Student: A loop tryptophan stands out at this site on a xylose isomerase-like TIM barrel domain-containing protein from Bacillota, and the binder facing it is a nanobody.

The target sequence is: MKYSLCADIMFVAVGEKGPIWPDTDGIIEAMKLAKKNGLTGIEMFGLEGRDLERIAAASRELGIEIRACVSAGAALLGNPDKTEELVSLFEQSVPKAKQIGCSNLILNAEEYARNLSSDEVIKVMEDALKRLAVIAEKEDVTILVEPVTGGFFTSSKQAFGLIEKVGSKNVKLLYDIFHFQNIEGQITETIKKNLNLIGDIHGAGAPMRAELTVGELDYAFILNTVKELGYEGNFCLEFFTFENRDMKVEASCKVLPA

The starting nanobody is: EVQLVESGGGVVQPGGSLRLSCAASGFLLRLNFNYWYRQAAGIERELIASISPDDITNYVDSVKGRFTISRDNSENTMYLQMNSLRAEDTGLYYCATVRFIGGSFEEVWGQGTLVTVSS

Co-folded model of the target and the binder:
């Protein structure tokens, strides 16, 4: 199992006029924090406004991989009026992701068509993902579909069912343990049943989205179970660290199985 | 539908107290950055208080020690407790949330609730 941290959520600050996402320097600091803790990668949200050449150089220098990033248009997946826009934005995102050595692009369906039935929205997503899968196969990248709290997906059955319907090796689910705890729970059984459809796993303490040692989830048990199932993919620390970041990351890394 | 709805505004005497509420629907306050703003007549809207997902609070100097922002996650509602009110606290009070959606920020604003401190 490979380990990473999410640069954006860990380094977001509370600003006078709203949250302040890390700039290029902050992304590089996140890579240094990852290296300090024996992690081998980071994940990023958007690439806009960031110096991709500097990020790529820092990644090579530090030996820290950019394991996933959020595609432009990521929220549009379930909106039938925006499918052409989504395809175009995804096409533009792929070369930027490759520039930083990233081969995994995240989509979520936060802007889905609420006037359609769940089955109709699933069909919209299936059709869009099949088109995106053609691009992903050609470019040798993976699409990670992430169900999120309060988003379209209300069950793992629904989410994994969509991945199966698409039927592409380049389209996988991002199983965010924090979000799935909020959606339905049943974490280890769900991972066991669907292991071959999972392309990435995120973790945070629930319900506060805090470090792994805080909240209602037993991450030592969960991650040892995932390791015993033979999952060799990425696990990403994705929690807030507004105070005591070094201590929270260090404490969470002690939970990770060898 | 994604929305914020303020309530609890009204008329109060100087030195009095009010508690404003802001109910969220369509998203969870605890996952996002939450704010109270106020706007006096003829003045730009100003940030007065904030609460982070990790319960870190911040205040502008003019309200420190008098106002308290809080959040009830089970009710998906945030509050502004206003004590020792002064005439200069009169204005429209807005709650706002900044959400991270698809790699960008989205601002969600309430419609405002009027606070009048009568001197």
């Amino acid at each position: 199992m490979k380990y990473s941290l999410c640069a954006d959520i860990m380094f977001v600050a509370v600003g006078e006029k709203g949250p302040i996402w890390p700039d290029t320097d902050g992304i590089i600091e996140a890579m240094k924090l990852a290296k300090k803790n024996g992690l081998t990668g980071i994940e990023m949200f958007g690439l806009e406004g960031r110096d991709l050449e500097r990020i790529a150089a820092a990644s090579r220098e530090l030996g820290i991989e950019i394991r996933a990033c959020v595609s432009a248009g990521a929220a549009l997946l379930g909106n039938p009026d925006k499918t052409e826009e989504l395809v175009s934005l995804f096409e533009q995102s792929v070369p930027k992701a490759k520039q930083i050595g990233c081969s995994n692009l995240i989509l979520n369906a936060e802007e889905y068509a609420r006037n359609l039935s769940s089955d109709e929205v699933i069909k919209v997503m299936e059709d869009a993902l099949k088109r995106l899968a053609v691009i992903a196969e050609k470019e040798d990248v993976t699409i990670l579909v992430e169900p999120v709290t309060g988003g379209f997906f209300t069950s793992s059955k629904q989410a994994f069912g969509l991945i199966e319907k698409v039927g592409s090796k380049n389209v996988k689910l991002l199983y965010d343990i924090f979000h799935f705890q909020n959606i339905e729970g049943q974490i280890t059984e769900t991972i066991k049943k669907n292991l071959n459809l999972i392309g990435d796993i995120h973790g945070a303490g629930a319900p506060m989205r805090a470090e792994l040692t805080v909240g209602e989830l037993d991450y030592a048990f969960i991650l040892n179970t995932v390791k015993e199932l033979g999952y060799e993919g990425n696990f990403c620390l994705e929690f807030f660290t507004f105070e005591n970041r070094d201590m929270k990351v260090e404490a969470s890394c002690k939970v990770l199985p060898a | 539908e994604v929305q914020l709805v303020e309530s609890g505004g009204g008329v109060v005497q100087p030195g009095g107290s009010l508690r404003l509420s802001c109910a969220a629907s369509g998203f969870l306050l605890r996952l996002n950055f939450n704010y109270w703003y106020r706007q006096a007549a003829g003045i730009e809207r100003e940030l007065i208080a904030s609460i982070s997902p990790d319960d870190i609070t911040n205040y502008v100097d003019s309200v420190k020690g008098r106002f308290t922002i809080s959040r009830d996650n089970s009710e998906n509602t945030m509050y502004l407790q206003m004590n020792s009110l002064r005439a200069e606290d009169t204005g429209l009070y807005y709650c706002a949330t900044v959400r991270f959606i698809g790699g960008s920020f989205e601002e969600v604003w309430g419609q405002g609730t009027l606070v009048t401190v009568s001197s």

How do they meet?

Tutor: None of these binders has been made or tested, so structures and binding effects alike are predictions. Numbering runs sequentially along each chain, not by an antibody scheme. That tryptophan, target W21, meets the binder's CDR3 loop. CDR1 reaches a patch including target V12, P19 and F240, while CDR2 lies against target F242. Each trial makes one replacement in the parent sequence, the best design so far.

Student: How does D54Q in the binder's CDR2 look for binding?

Tutor: Very promising: predicted binding improves greatly. Aspartate rests against target F242 and forms a salt bridge with K248. Glutamine gives up that bridge but keeps F242, adds packing against target M208 and A210, and hydrogen-bonds to the backbone of R209 and F240. Its longer reach and donor amide probably suit backbone carbonyls that aspartate cannot satisfy. D54Q joins the parent sequence.

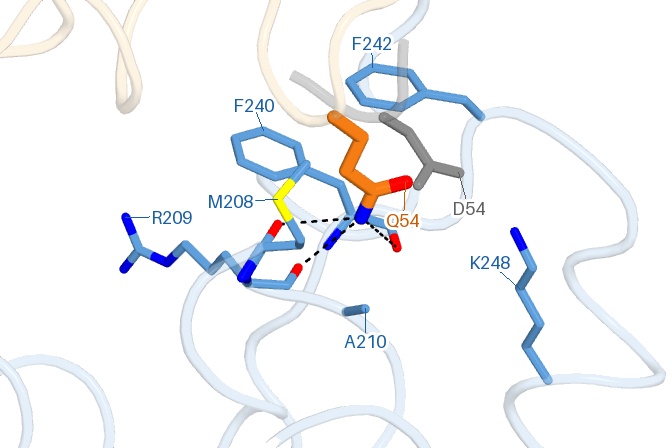
D54Q beside target M208, R209, A210, F240, F242 and K248, with the old side chain gray, the new one orange and target residues blue. These views use one predicted model apiece and draw its polar contacts as dashes; the description keeps to bonds found in a majority of the models.

Student: If the V98Y variant were built, would it beat the parent sequence?

Tutor: Most likely, yes: it is predicted to bind better. This CDR3 valine touches only target P19, whereas tyrosine lies along K17, G18 and P19. Wider coverage of that loop plausibly explains the gain, even though binder R30 loses its hydrogen bond to target N182. V98Y is carried forward.

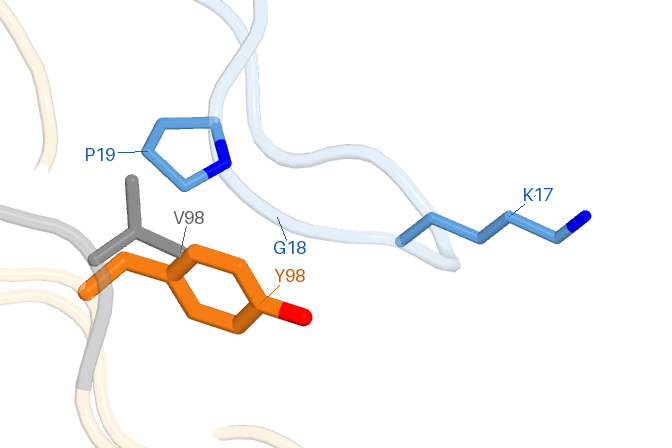
V98Y beside target K17, G18 and P19.

Student: Does S104K in CDR3 represent an improvement?

Tutor: No, modelled binding is neither better nor worse. Serine has no lasting contact, and lysine only grazes target W21 and E48, with no salt bridge. The parent sequence keeps serine.

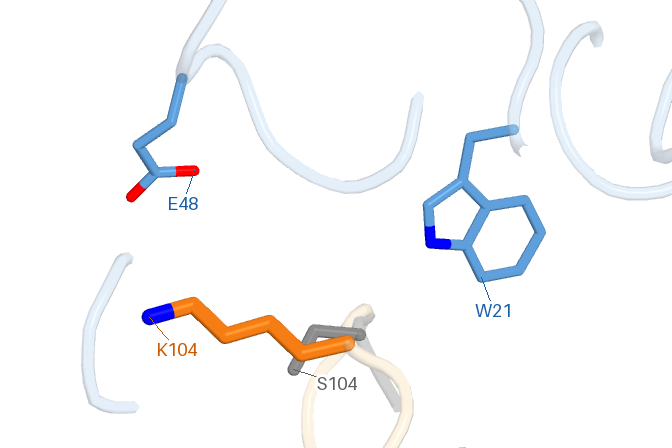
S104K beside target W21 and E48.

Student: How does F33K in CDR1 look?

Tutor: Very poor: predicted binding deteriorates sharply. Phenylalanine nestles among target V12, V14, P19, F240 and F242. The lysine variant cannot be placed reliably on the target, so its contacts are unknown, but burying a charge in that nonpolar patch is presumably costly. F33 stays.

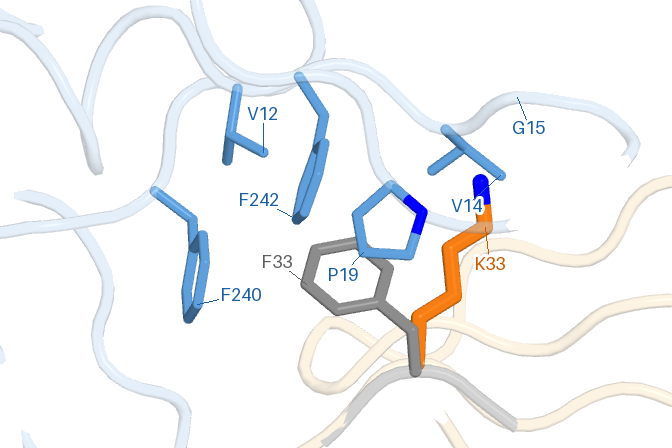
F33K, overlaid on the parent's pose, among target V12, V14, G15, P19, F240 and F242.

Student: Would F100I in CDR3 outperform the parent sequence?

Tutor: Most likely, yes: computed binding improves. Both side chains lean on target W21. With isoleucine, however, the backbone of binder G103 hydrogen-bonds to W21, binder Y98 bonds to the backbone of target K17, and binder Y35 meets target P19. The smaller residue may let its neighbors settle closer. F100I enters the parent sequence.

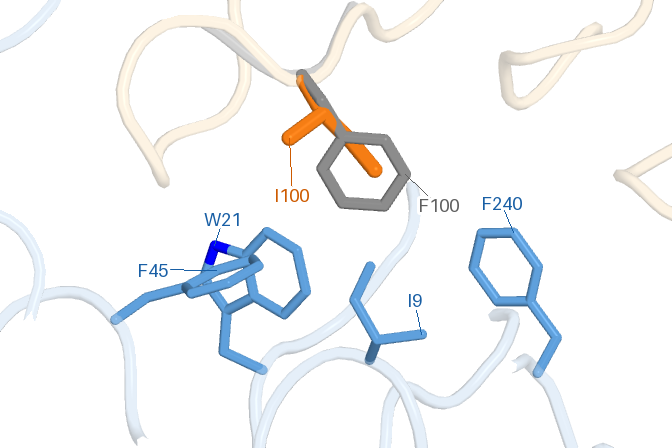
F100I beside target I9, W21, F45 and F240.

Student: Is G102V, in the same loop, an improvement?

Tutor: No, a predicted regression. Valine keeps glycine's backbone hydrogen bond to target E110 and adds packing against F45 and V70. But binder G103 loses its bond to target W21, and binder I101 and Y35 lose touch with target E111 and P19, respectively. The branched side chain may shift the loop, costing more than it adds. Glycine is retained.

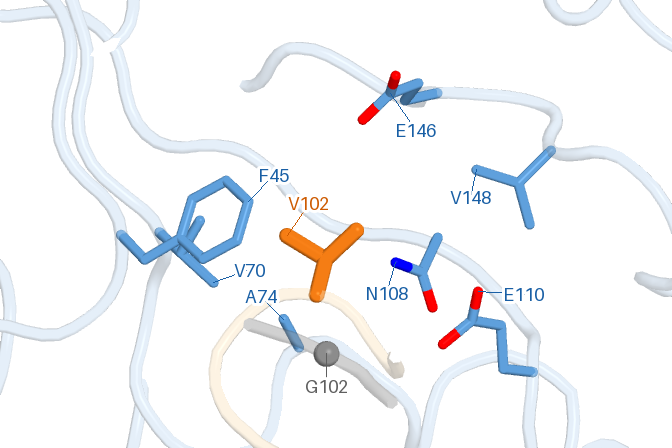
G102V among target F45, V70, A74, N108 and E110.

Student: How does S104R look for binding?

Tutor: Unremarkable, with predicted binding unchanged. Serine now brushes target W21, and arginine merely skims W21 and E48, as lysine does. The replacement is not kept.

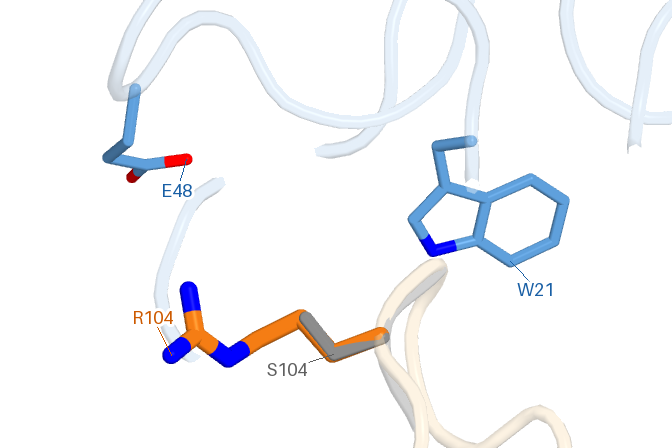
S104R beside target W21 and E48.

Student: Would the opposite charge, S104D, beat the parent sequence?

Tutor: Probably not; they are expected to be even. Aspartate turns serine's glancing contact with target W21 into a hydrogen bond, but binder G103 loses its own bond to that residue, so the changes may cancel. Serine remains.

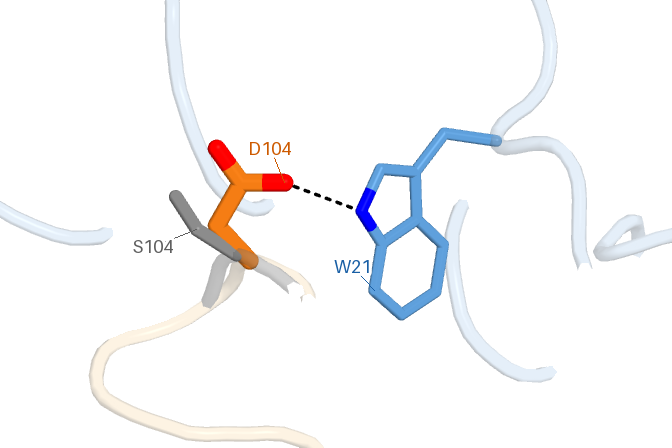
S104D beside target W21.

Student: Does I56T in CDR2 improve binding?

Tutor: No, the prediction is about the same. Isoleucine sits against target F242, while threonine scarcely reaches F242 and E243. Binder S52 picks up contact with F242, which may compensate. The parent sequence keeps I56.

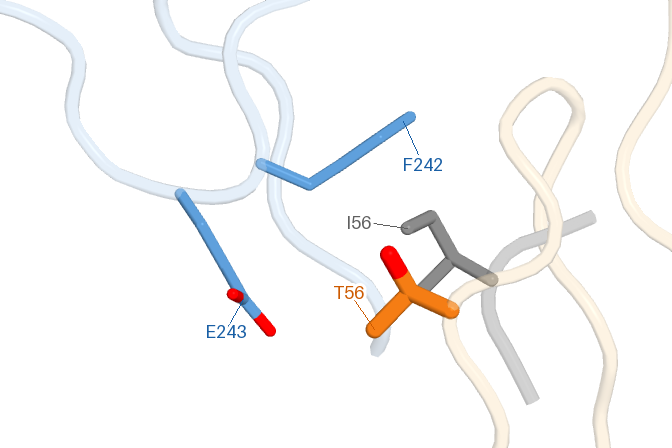
I56T beside target F242 and E243.

Student: What is the outlook for R30I in CDR1?

Tutor: Unremarkable: computed binding holds steady. Arginine's hydrogen bond to the backbone of target P207 gives way to nonpolar contact with M208, apparently a fair exchange. R30 stays.

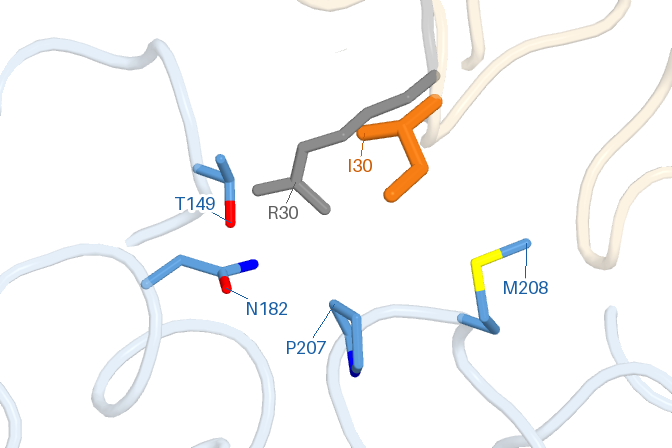
R30I beside target T149, N182, P207 and M208.

Student: Assuming Q54Y were built, would it bind better than the parent sequence?

Tutor: Probably not; it is predicted to fall short. Tyrosine lies against target A210, F240, F242 and K248 and hydrogen-bonds to E211. It forfeits glutamine's contact with M208 and its bonds to the backbone of R209 and F240. Aspartate lacks these too, which suggests that they matter more than bulk. Glutamine is retained.

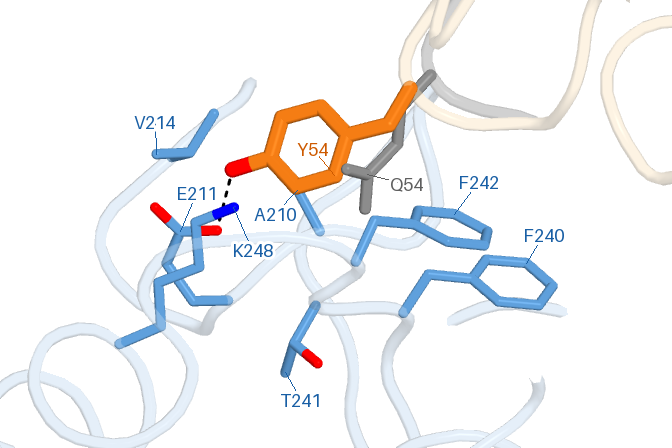
Q54Y among target A210, E211, F240, F242 and K248.

Student: Does R30N represent an improvement?

Tutor: No, predicted binding neither rises nor falls. Asparagine loses the bond to target P207 and finds no stable partner instead. Together with the isoleucine trial, this suggests that position 30 contributes little. The parent sequence is unchanged.

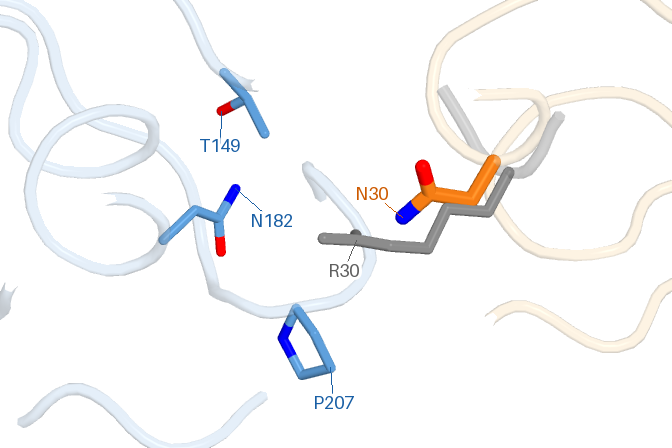
R30N beside target T149, N182 and P207.

Student: How does F105E in CDR3 look?

Tutor: Neutral, with modelled binding much the same. Phenylalanine covers target P19, I20 and W21, while glutamate keeps P19 and hydrogen-bonds to W21. Elsewhere, binder R30 and Y35 gain hydrogen bonds as Y98 and G103 lose theirs, perhaps balancing out. F105 stays.

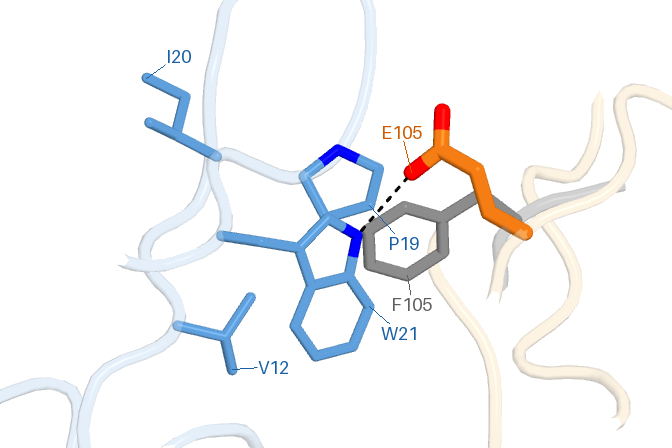
F105E beside target V12, P19, I20 and W21.

Student: Would Y35T in CDR1 beat the parent sequence?

Tutor: Probably not; it is expected to bind worse. Tyrosine hydrogen-bonds to the backbone of target G15 and rests on G18 and P19. Threonine holds no contact, probably because it is too short, and binder Y37 also loses its bond to the backbone of target E16. Tyrosine is kept.

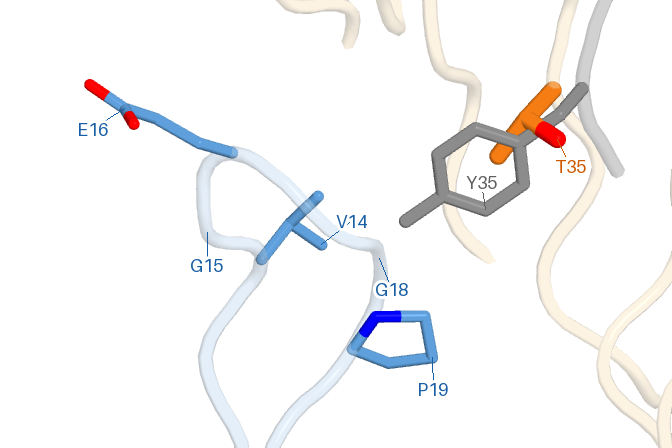
Y35T beside target V14, G15, E16, G18 and P19.

Student: Which design ranks highest overall?

Tutor: D54Q+V98Y+F100I, which is predicted to bind far better than the start and has a confidently modelled interface.

Its sequence is: EVQLVESGGGVVQPGGSLRLSCAASGFLLRLNFNYWYRQAAGIERELIASISPQDITNYVDSVKGRFTISRDNSENTMYLQMNSLRAEDTGLYYCATYRIIGGSFEEVWGQGTLVTVSS

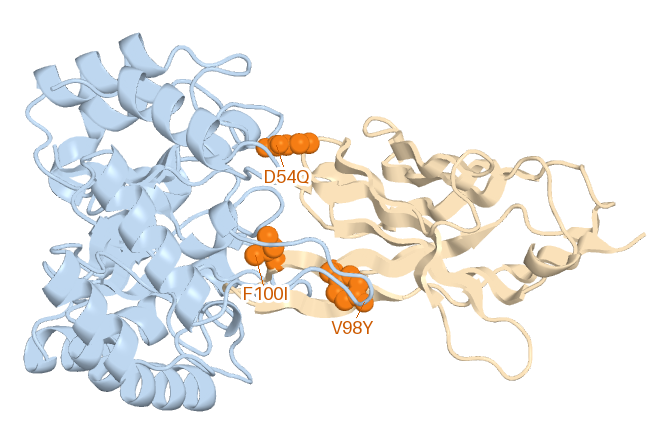
The whole complex, with the target pale blue, the binder pale orange and the D54Q+V98Y+F100I side chains as orange spheres.

Student: What does this target want from a binder?

Tutor: The predictions favor nonpolar packing combined with hydrogen bonds to the target's loop backbones. On the binder, that means phenylalanine at 33 for the hydrophobic patch, glutamine at 54 to reach the backbone of target R209 and F240, and tyrosines at 35 and 98 along the target loop from G15 to P19. In CDR3, they favor isoleucine over phenylalanine at 100, against target W21, and glycine at 102.

Binder positions 30, 56, 104 and 105 tolerate the replacements tried, with no predicted gain. The predictions argue against lysine at 33, a short side chain like threonine at 35, aspartate or tyrosine at 54, and valine at 102. Extra packing seems a poor bargain here when it displaces well-placed backbone hydrogen bonds.